# Side-chain variants of a minibinder against a DUF4268 protein

The target was a DUF4268 domain-containing protein from Flavobacteriaceae.

Target sequence: MFSKEESKNIREEFWTGFGKAYSKKWILYDTKMKELQLKFSFDNRTAKVSMDISSRDELIRAYYFEKITVLKTILHSEYLPDATFAESFLLPEGKTISSIFVELKNVNIHNKKHWPTVNKFFYYKMNQMEAFFLEYETYIND

Starting binder sequence: SRREIMKIELRALRALTQAPELTDDVVREVIEVYEEFKARFGGRGMRNFLKFLLLLSKLSPGVSDEIIARVEQAVREA

Computed backbone of the complex, before any changes:
Amino acid sequence: MFSKEESKNIREEFWTGFGKAYSKKWILYDTKMKELQLKFSFDNRTAKVSMDISSRDELIRAYYFEKITVLKTILHSEYLPDATFAESFLLPEGKTISSIFVELKNVNIHNKKHWPTVNKFFYYKMNQMEAFFLEYETYIND
Amino acid sequence: SRREIMKIELRALRALTQAPELTDDVVREVIEVYEEFKARFGGRGMRNFLKFLLLLSKLSPGVSDEIIARVEQAVREA
């Protein structure tokens, strides 16, 4: 199908085009909390918008995950009704994180026909995730 | 120590998140965790958490006025 280099070029084209098409600057890693980041991901099967708690310290990771879980009903009713709460999520590199996320299944970053749908998904869902974080940031980071 | 405070707060958070609904028994359990916190660390802290618990308790049909009054007292003391 695609060589490693061709695949890398296609993925870079997606992310460059997404950044240009939407001139919004989301917080992402600038949450003021080193333990918590907002992320996009897109591979051969799914596109995902997530709030990740990445501390290696299980106590710190559980603490922040539970603080956000107290807000689950608010998150679902006012922001992201389709959000999934995963206390343990194993990354490919072997690191365990906690993650609250929404995903769009059956999309492939190498299929450019999927890109318009994924762009709209990313824009809308990240706006909602960021709005939730900013509204409750003082509580979460207390 | 900060770590020990986080452990006690986590116990309180889990009592809330693992219960299928908020009831007198659940809120009483959280108050008991707060009383342990107060005994060990001198009574300061957890005020914002207790204020949030009060809001949830007032909105929950399973929580009696007696228990709401106990949460109000804990907020005042924190």
């Amino acid at each position: 199908m695609f060589s490693k280099e061709e695949s890398k070029n296609i993925r870079e084209e997606f992310w460059t085009g997404f950044g240009k098409a939407y001139s919004k600057k989301w917080i992402l890693y600038d949450t003021k909390m080193k333990e918590l980041q907002l992320k996009f991901s897109f591979d051969n099967r799914t596109a995902k918008v997530s709030m990740d708690i990445s501390s290696r310290d299980e106590l710190i990771r559980a603490y922040y995950f539970e603080k956000i879980t107290v807000l689950k009903t608010i998150l679902h009713s006012e922001y992201l009704p389709d959000a999934t709460f995963a206390e343990s999520f194993l990354l490919p590199e072997g690191k365990t994180i906690s993650s609250i996320f929404v995903e769009l299944k059956n999309v492939n970053i190498h299929n450019k026909k999927h890109w318009p749908t994924v762009n709209k998904f990313f824009y809308y869902k990240m706006n909602q995730m960021e709005a939730f974080f900013l509204e409750y940031e003082t509580y979460i980071n207390d | 120590s900060r770590r020990e405070i986080m452990k006690i707060e986590l116990r309180a958070l889990r009592a809330l998140t693992q219960a299928p609904e908020l009831t007198d028994d659940v809120v009483r359990e959280v108050i008991e965790v707060y009383e342990e916190f107060k005994a060990r660390f001198g009574g300061r802290g957890m005020r914002n958490f207790l204020k949030f618990l009060l809001l949830l308790s007032k909105l929950s049909p399973g929580v009696s006025d007696e228990i709401i009054a106990r949460v109000e007292q804990a907020v005042r003391e924190a």

All structures and binding effects described here were computed, and would need to be confirmed by experiment.

## 1. L10->K

L10, in the binder's first helix, rested against target A62 and E66. Lysine here was predicted to destabilize the complex severely, leaving the starting design as the incumbent. K10 touched A62 but formed no salt bridge with E66, so it probably sacrificed hydrophobic packing without finding a partner for its charge.

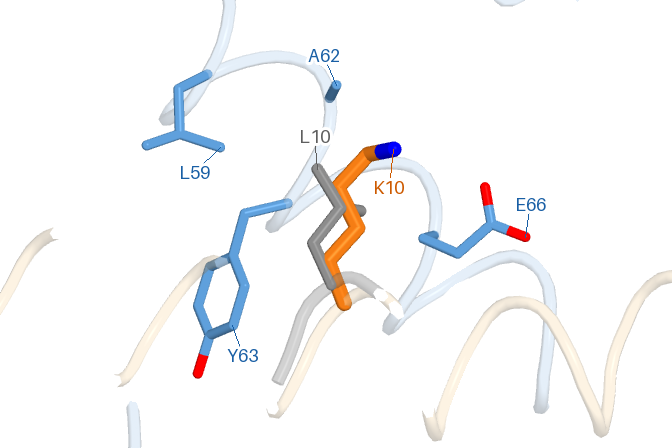
L10->K is shown with the old side chain gray, the new one orange, and target L59, A62, Y63 and E66 blue. Here and below, any dashes link polar atoms that lie close in one sampled model; the discussion ignores those that don't recur across predictions.

## 2. E9->F

Binder E9, in helix 1, lay against target Y63 and hydrogen-bonded to it. The mutation to phenylalanine was predicted to be neutral and was not kept. The ring met target Y63 and K67, perhaps gaining just enough packing to offset the lost hydrogen bond.

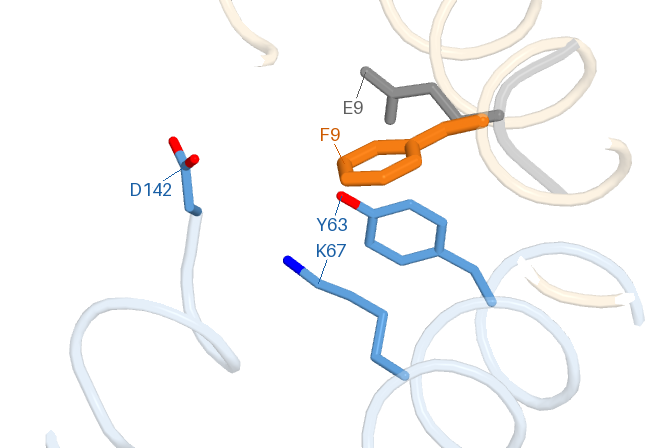
E9->F is shown with target Y63, K67 and D142.

## 3. E9->Q

The same glutamate, bonded to target Y63, next became its uncharged amide. This was predicted to be beneficial, and the variant became the incumbent. Q9 touched Y63 without a hydrogen bond in this model, while binder L16 reached target V70. Shedding the charge while staying polar may have helped, since phenylalanine had brought no gain.

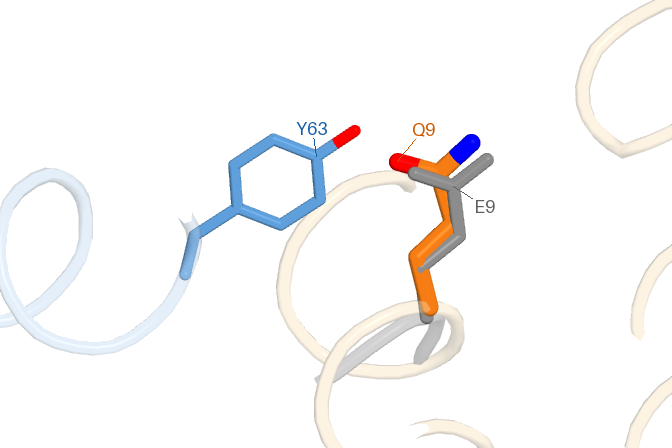
E9->Q appears beside target Y63.

## 4. R3->L

Near the start of helix 1, binder R3 formed a salt bridge with target loop residue D57 and leaned on L59. Leucine was predicted to be highly damaging and was rejected. It only grazed L59 and could not pair with D57, suggesting that both reach and charge mattered.

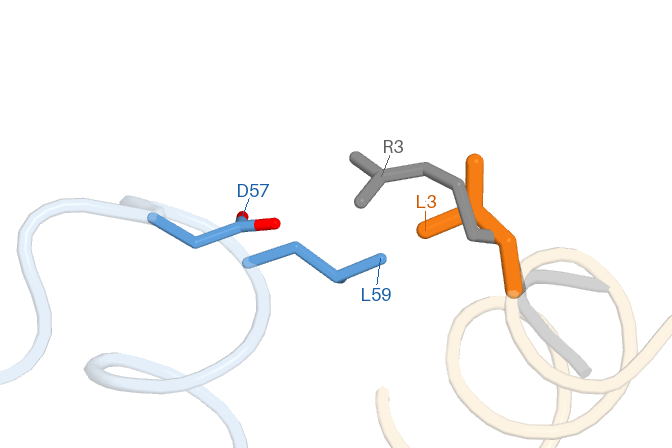
R3->L is drawn with target D57 and L59.

## 5. R3->K

Lysine then replaced the arginine that engaged target D57 and L59. The prediction was strongly deleterious, and R3 stayed. K3 preserved the salt bridge and the L59 contact, so the contacts did not explain the result. Arginine's broad guanidinium group may have offered better geometry for pairing with a carboxylate.

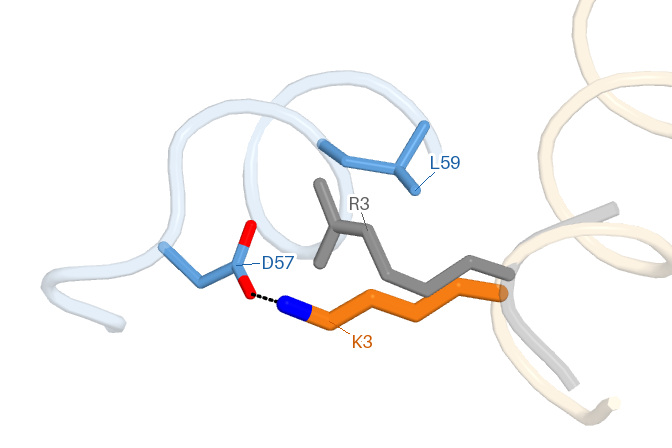
Target D57 and L59 accompany R3->K.

## 6. R14->M

Binder R14, in helix 1, lay along target E66 and formed salt bridges with E66 and E87. Methionine was predicted to destabilize the complex greatly, so the incumbent stood. M14 still touched E66, but the loss of a positive charge probably left this acidic patch uncompensated.

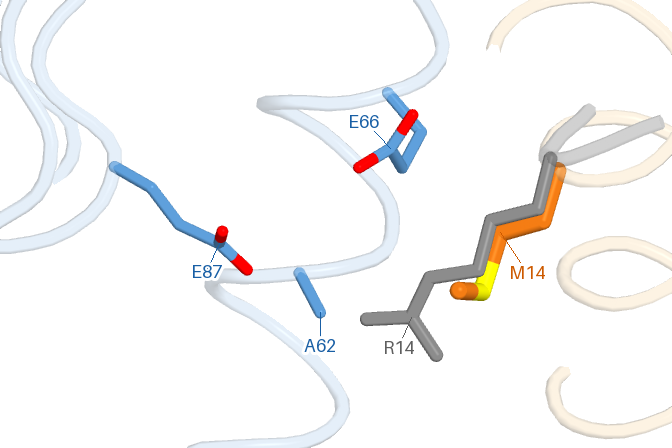
R14->M is shown with target A62, E66 and E87.

## 7. L10->F/N48->W

Binder L10 contacted target A62 and E66, while N48, in binder helix 3, hydrogen-bonded to target D142. Making both aromatic was predicted to be severely damaging, and the variant was dropped. F10 added target Y63, W48 met target Y139 and D142 without the hydrogen bond, and binder M6 lost target L59. Crowding or the missing bond could have been responsible, but this variant did not separate the mutations.

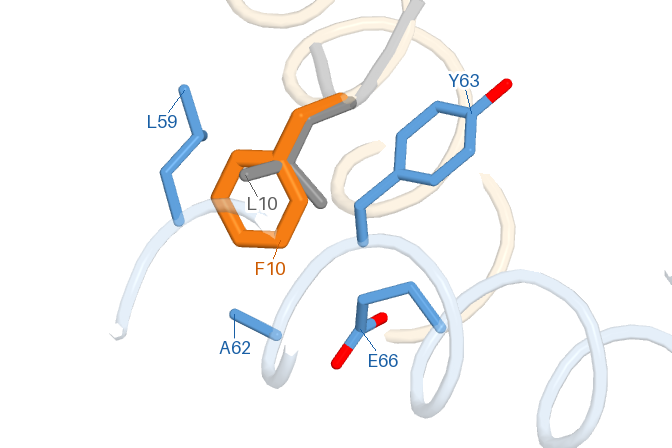
L10->F appears with target L59, A62, Y63 and E66.

## 8. L13->H/F52->V

In binder helix 1, L13 touched target Y63, E66 and K67; in helix 3, F52 covered target V70, L71, I74 and Y139. Together, histidine and valine were predicted to stabilize the complex substantially, and both entered the incumbent.

H13 contacted E66, K67 and V70 and hydrogen-bonded to Y139, while V52 retained only Y139. Binder N48 also reached Y139, and binder L55 and L56 settled against I74. The smaller valine may have let helix 3 seat more closely, although neither mutation could be credited alone.

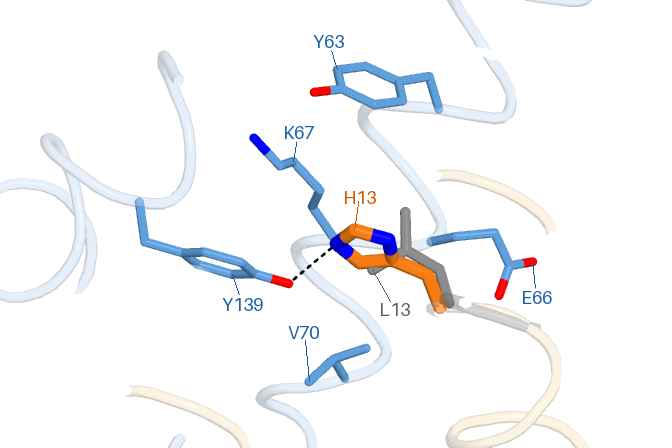
L13->H is drawn among target Y63, E66, K67, V70 and Y139.

## 9. N48->L

Binder N48 now touched target Y139 and hydrogen-bonded to D142. Leucine was predicted to be tolerated without advantage, so asparagine remained. L48 spread across target T138, Y139 and D142, plausibly trading the bond for broader packing.

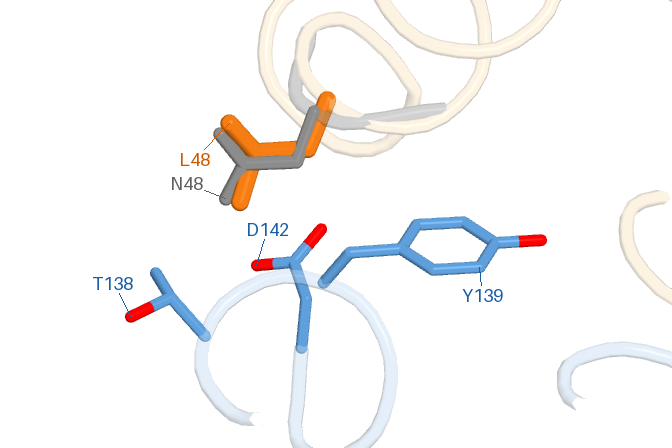
N48->L is shown beside target T138, Y139 and D142.

## 10. L10->F

Binder L10, still against target A62 and E66, became phenylalanine on its own. The predicted effect was neutral, and the incumbent was unchanged. The ring kept those partners and added target Y63. This tolerance cast suspicion on W48 in variant 7, although the surrounding binder had changed since then.

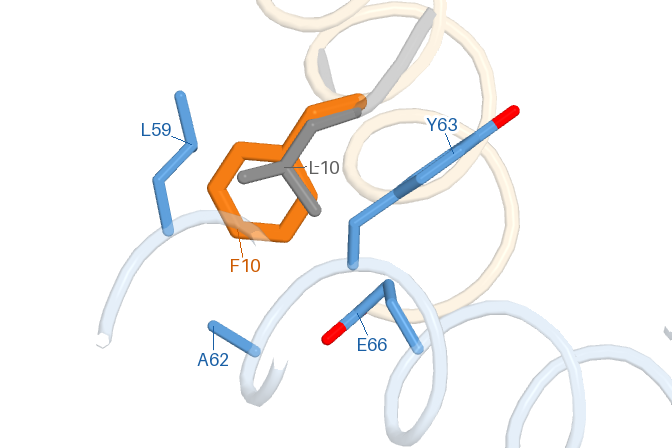
Target L59, A62, Y63 and E66 are drawn with L10->F.

## 11. T17->N

Binder T17, in helix 1, hydrogen-bonded to target E66 and touched T69 and V70. Asparagine left predicted stability about the same and was not adopted. It kept these interactions and added hydrogen bonds to the backbone of E66 and V70. However, binder R14 lost its salt bridge to target E87, possibly cancelling the gain.

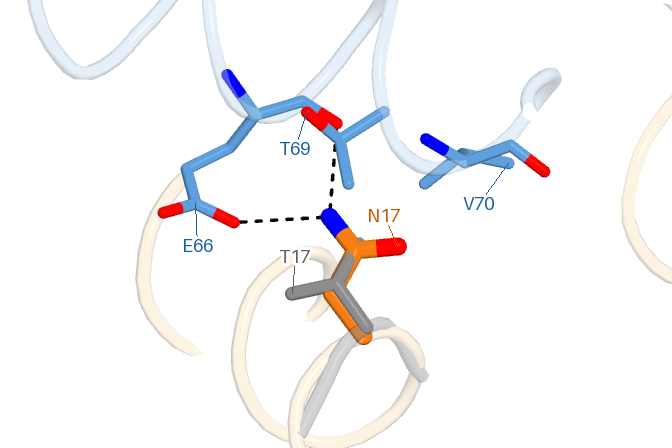
T17->N appears with target E66, T69 and V70.

## 12. R3->Y/V52->M

Binder R3 engaged target D57 and L59, and binder V52 touched target Y139. Their joint replacement was predicted to be deleterious and was discarded. Y3 exchanged the salt bridge for a hydrogen bond, while M52 additionally reached target L71 and Y136. Binder Q9 lost a hydrogen bond to target Y63, and binder H13 and L55 parted from target E66 and I74, respectively. Either the missing charge or displacement by methionine might have outweighed the added packing.

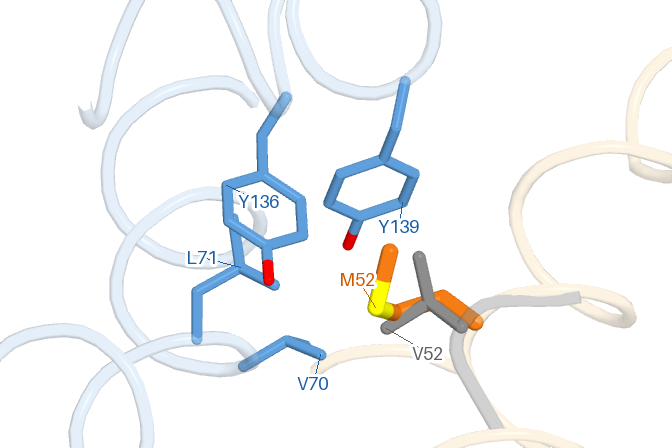
V52->M is shown with target V70, L71, Y136 and Y139.

## 13. L16->I

Binder L16, in helix 1, rested on target V70. Its isomer isoleucine was predicted to be neutral and was not retained. I16 met the same valine, suggesting that this hydrophobic contact was insensitive to where the side chain branched.

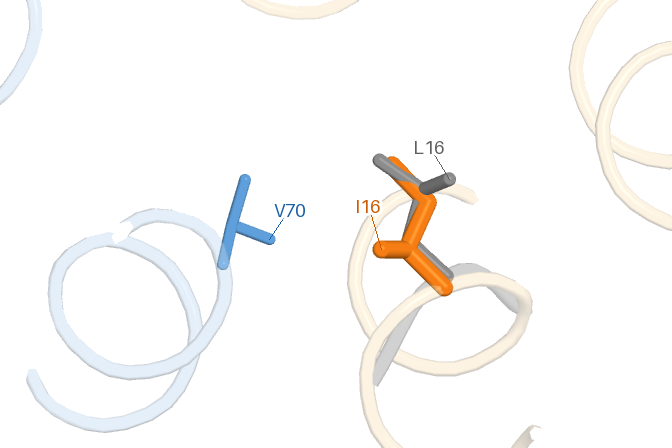
L16->I is drawn beside target V70.

## 14. R3->E/L16->R

This variant reversed the charge of binder R3, the partner of target D57, and made binder L16, beside target V70, positive. The combination was predicted to destabilize the complex, and the incumbent held. E3 kept target L59 but lost the salt bridge, while R16 still touched V70. Repulsion from D57 was a plausible cause, though a charge beside V70 may also have contributed.

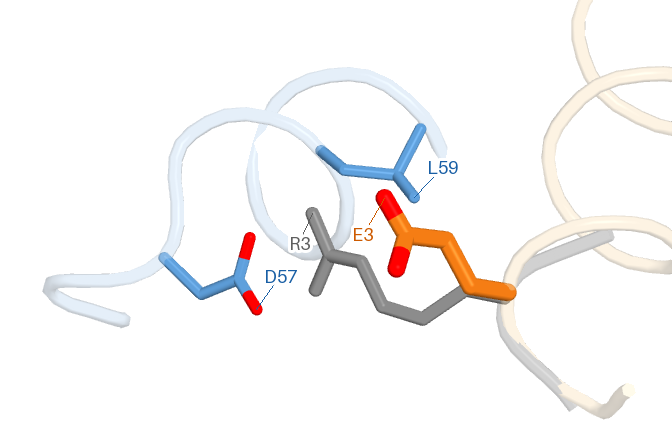
R3->E appears with target D57 and L59.

## 15. T17->Y

Tyrosine replaced binder T17, which bonded to target E66 and adjoined T69 and V70. The mutation was predicted to be damaging and was rejected. Y17 touched the same residues without the hydrogen bond, binder H13 lost target E66, and binder R14 lost its bridge to target E87. A small polar group, as in threonine or asparagine, seemed to fit better.

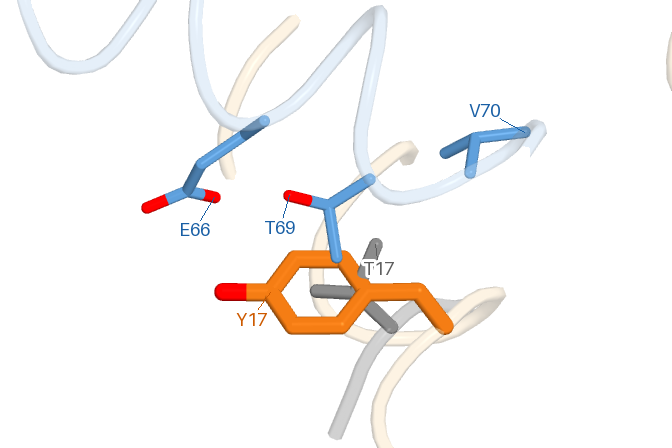
T17->Y is shown with target E66, T69 and V70.

## 16. F49->L

Binder F49, in helix 3, lay against target Y139. With leucine the prediction was neutral, so phenylalanine stayed. L49 maintained the contact, implying that an aromatic ring was dispensable. Elsewhere, binder V52 gained target L71, while binder R14 lost its bridge to target E87.

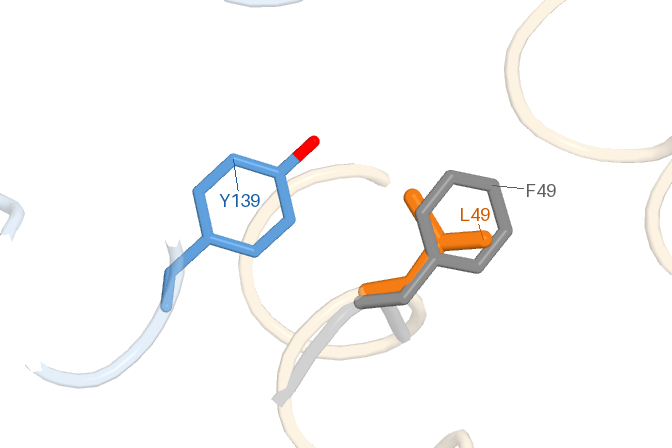
Target Y139 is drawn beside F49->L.

## 17. L55->Y

Farther along helix 3, binder L55 touched target I74. Tyrosine was predicted to be tolerated but no better, and was not carried forward. It kept I74 and hydrogen-bonded to target E78, a bond that may have done little more than replace interactions with water.

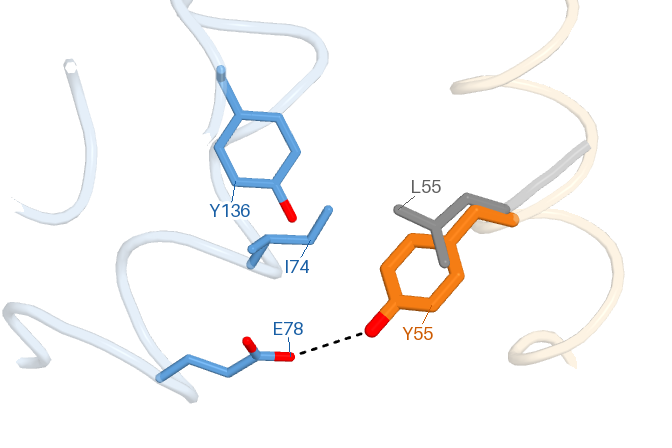
L55->Y appears with target I74, E78 and Y136.

## 18. M6->E/F49->M

Binder M6, in helix 1, nestled among target L59, I60 and Y63, while binder F49 met target Y139. The paired mutations were predicted to be deleterious, and neither was kept. M49 preserved its contact, but E6 only skimmed the methionine's partners. A carboxylate facing this hydrophobic patch seemed the likelier cause, though it was not tested alone.

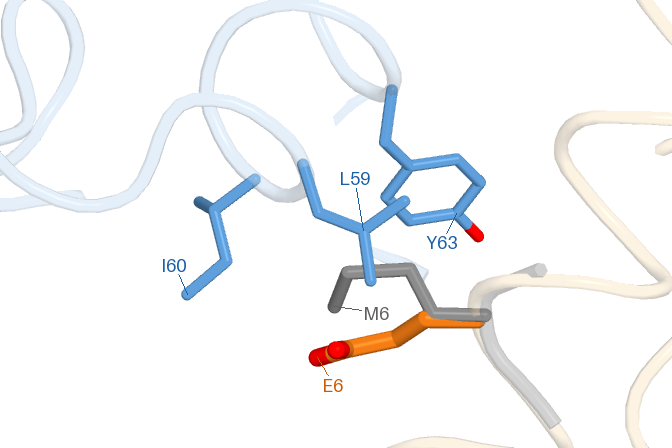
M6->E is shown with target L59, I60 and Y63.

## 19. H13->F

Binder H13 contacted target E66, K67 and V70 and hydrogen-bonded to Y139. Phenylalanine was predicted to be advantageous, and this variant became the incumbent. F13 gave up the hydrogen bond but added target Y63, and binder V52 reached target L71. Better nonpolar packing apparently prevailed, even though binder R14 lost its salt bridges to target E66 and E87. Those bridges alone may therefore not explain the result of R14->M.

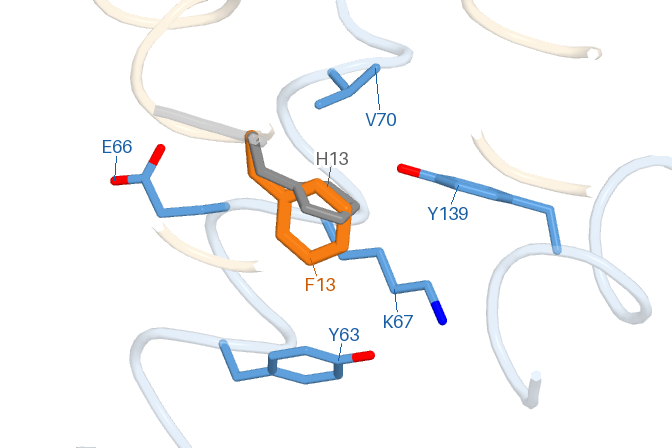
H13->F is drawn among target Y63, E66, K67, V70 and Y139.

## The final design and what the predictions favored

The best design carried E9->Q/L13->F/F52->V and was predicted to form a much more stable complex than the start, with a confidently modelled interface.

Final binder sequence: SRREIMKIQLRAFRALTQAPELTDDVVREVIEVYEEFKARFGGRGMRNFLKVLLLLSKLSPGVSDEIIARVEQAVREA

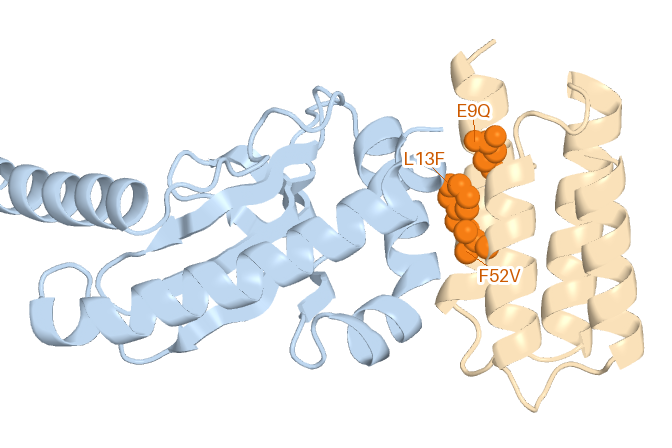
The final complex shows the target in pale blue and the binder in pale orange, with the side chains from E9->Q/L13->F/F52->V as orange spheres.

Binder helix 1 carried most of the interface. The predictions favored arginine at position 3 for target D57 and at 14 beside target E66, uncharged glutamine at 9 against target Y63, and a small hydrogen-bonding residue at 17. Nonpolar side chains suited positions 6, 10 and 16, along with phenylalanine at 13, covering the target helix from I60 to V70.

On binder helix 3, the favored arrangement placed hydrophobic residues against target L71, I74 and Y139, including a compact valine at 52, although its benefit was never isolated. Positions 48 and 49 tolerated leucine, and 55 tolerated tyrosine.

The predictions argued against replacing binder R3, even with lysine, and against methionine at 14, lysine at 10, tyrosine at 17 and, less certainly, glutamate at 6 or tryptophan at 48. They tended to favor well-fitted packing flanked by arginines, whereas extra hydrogen bonds did not reliably improve predicted binding.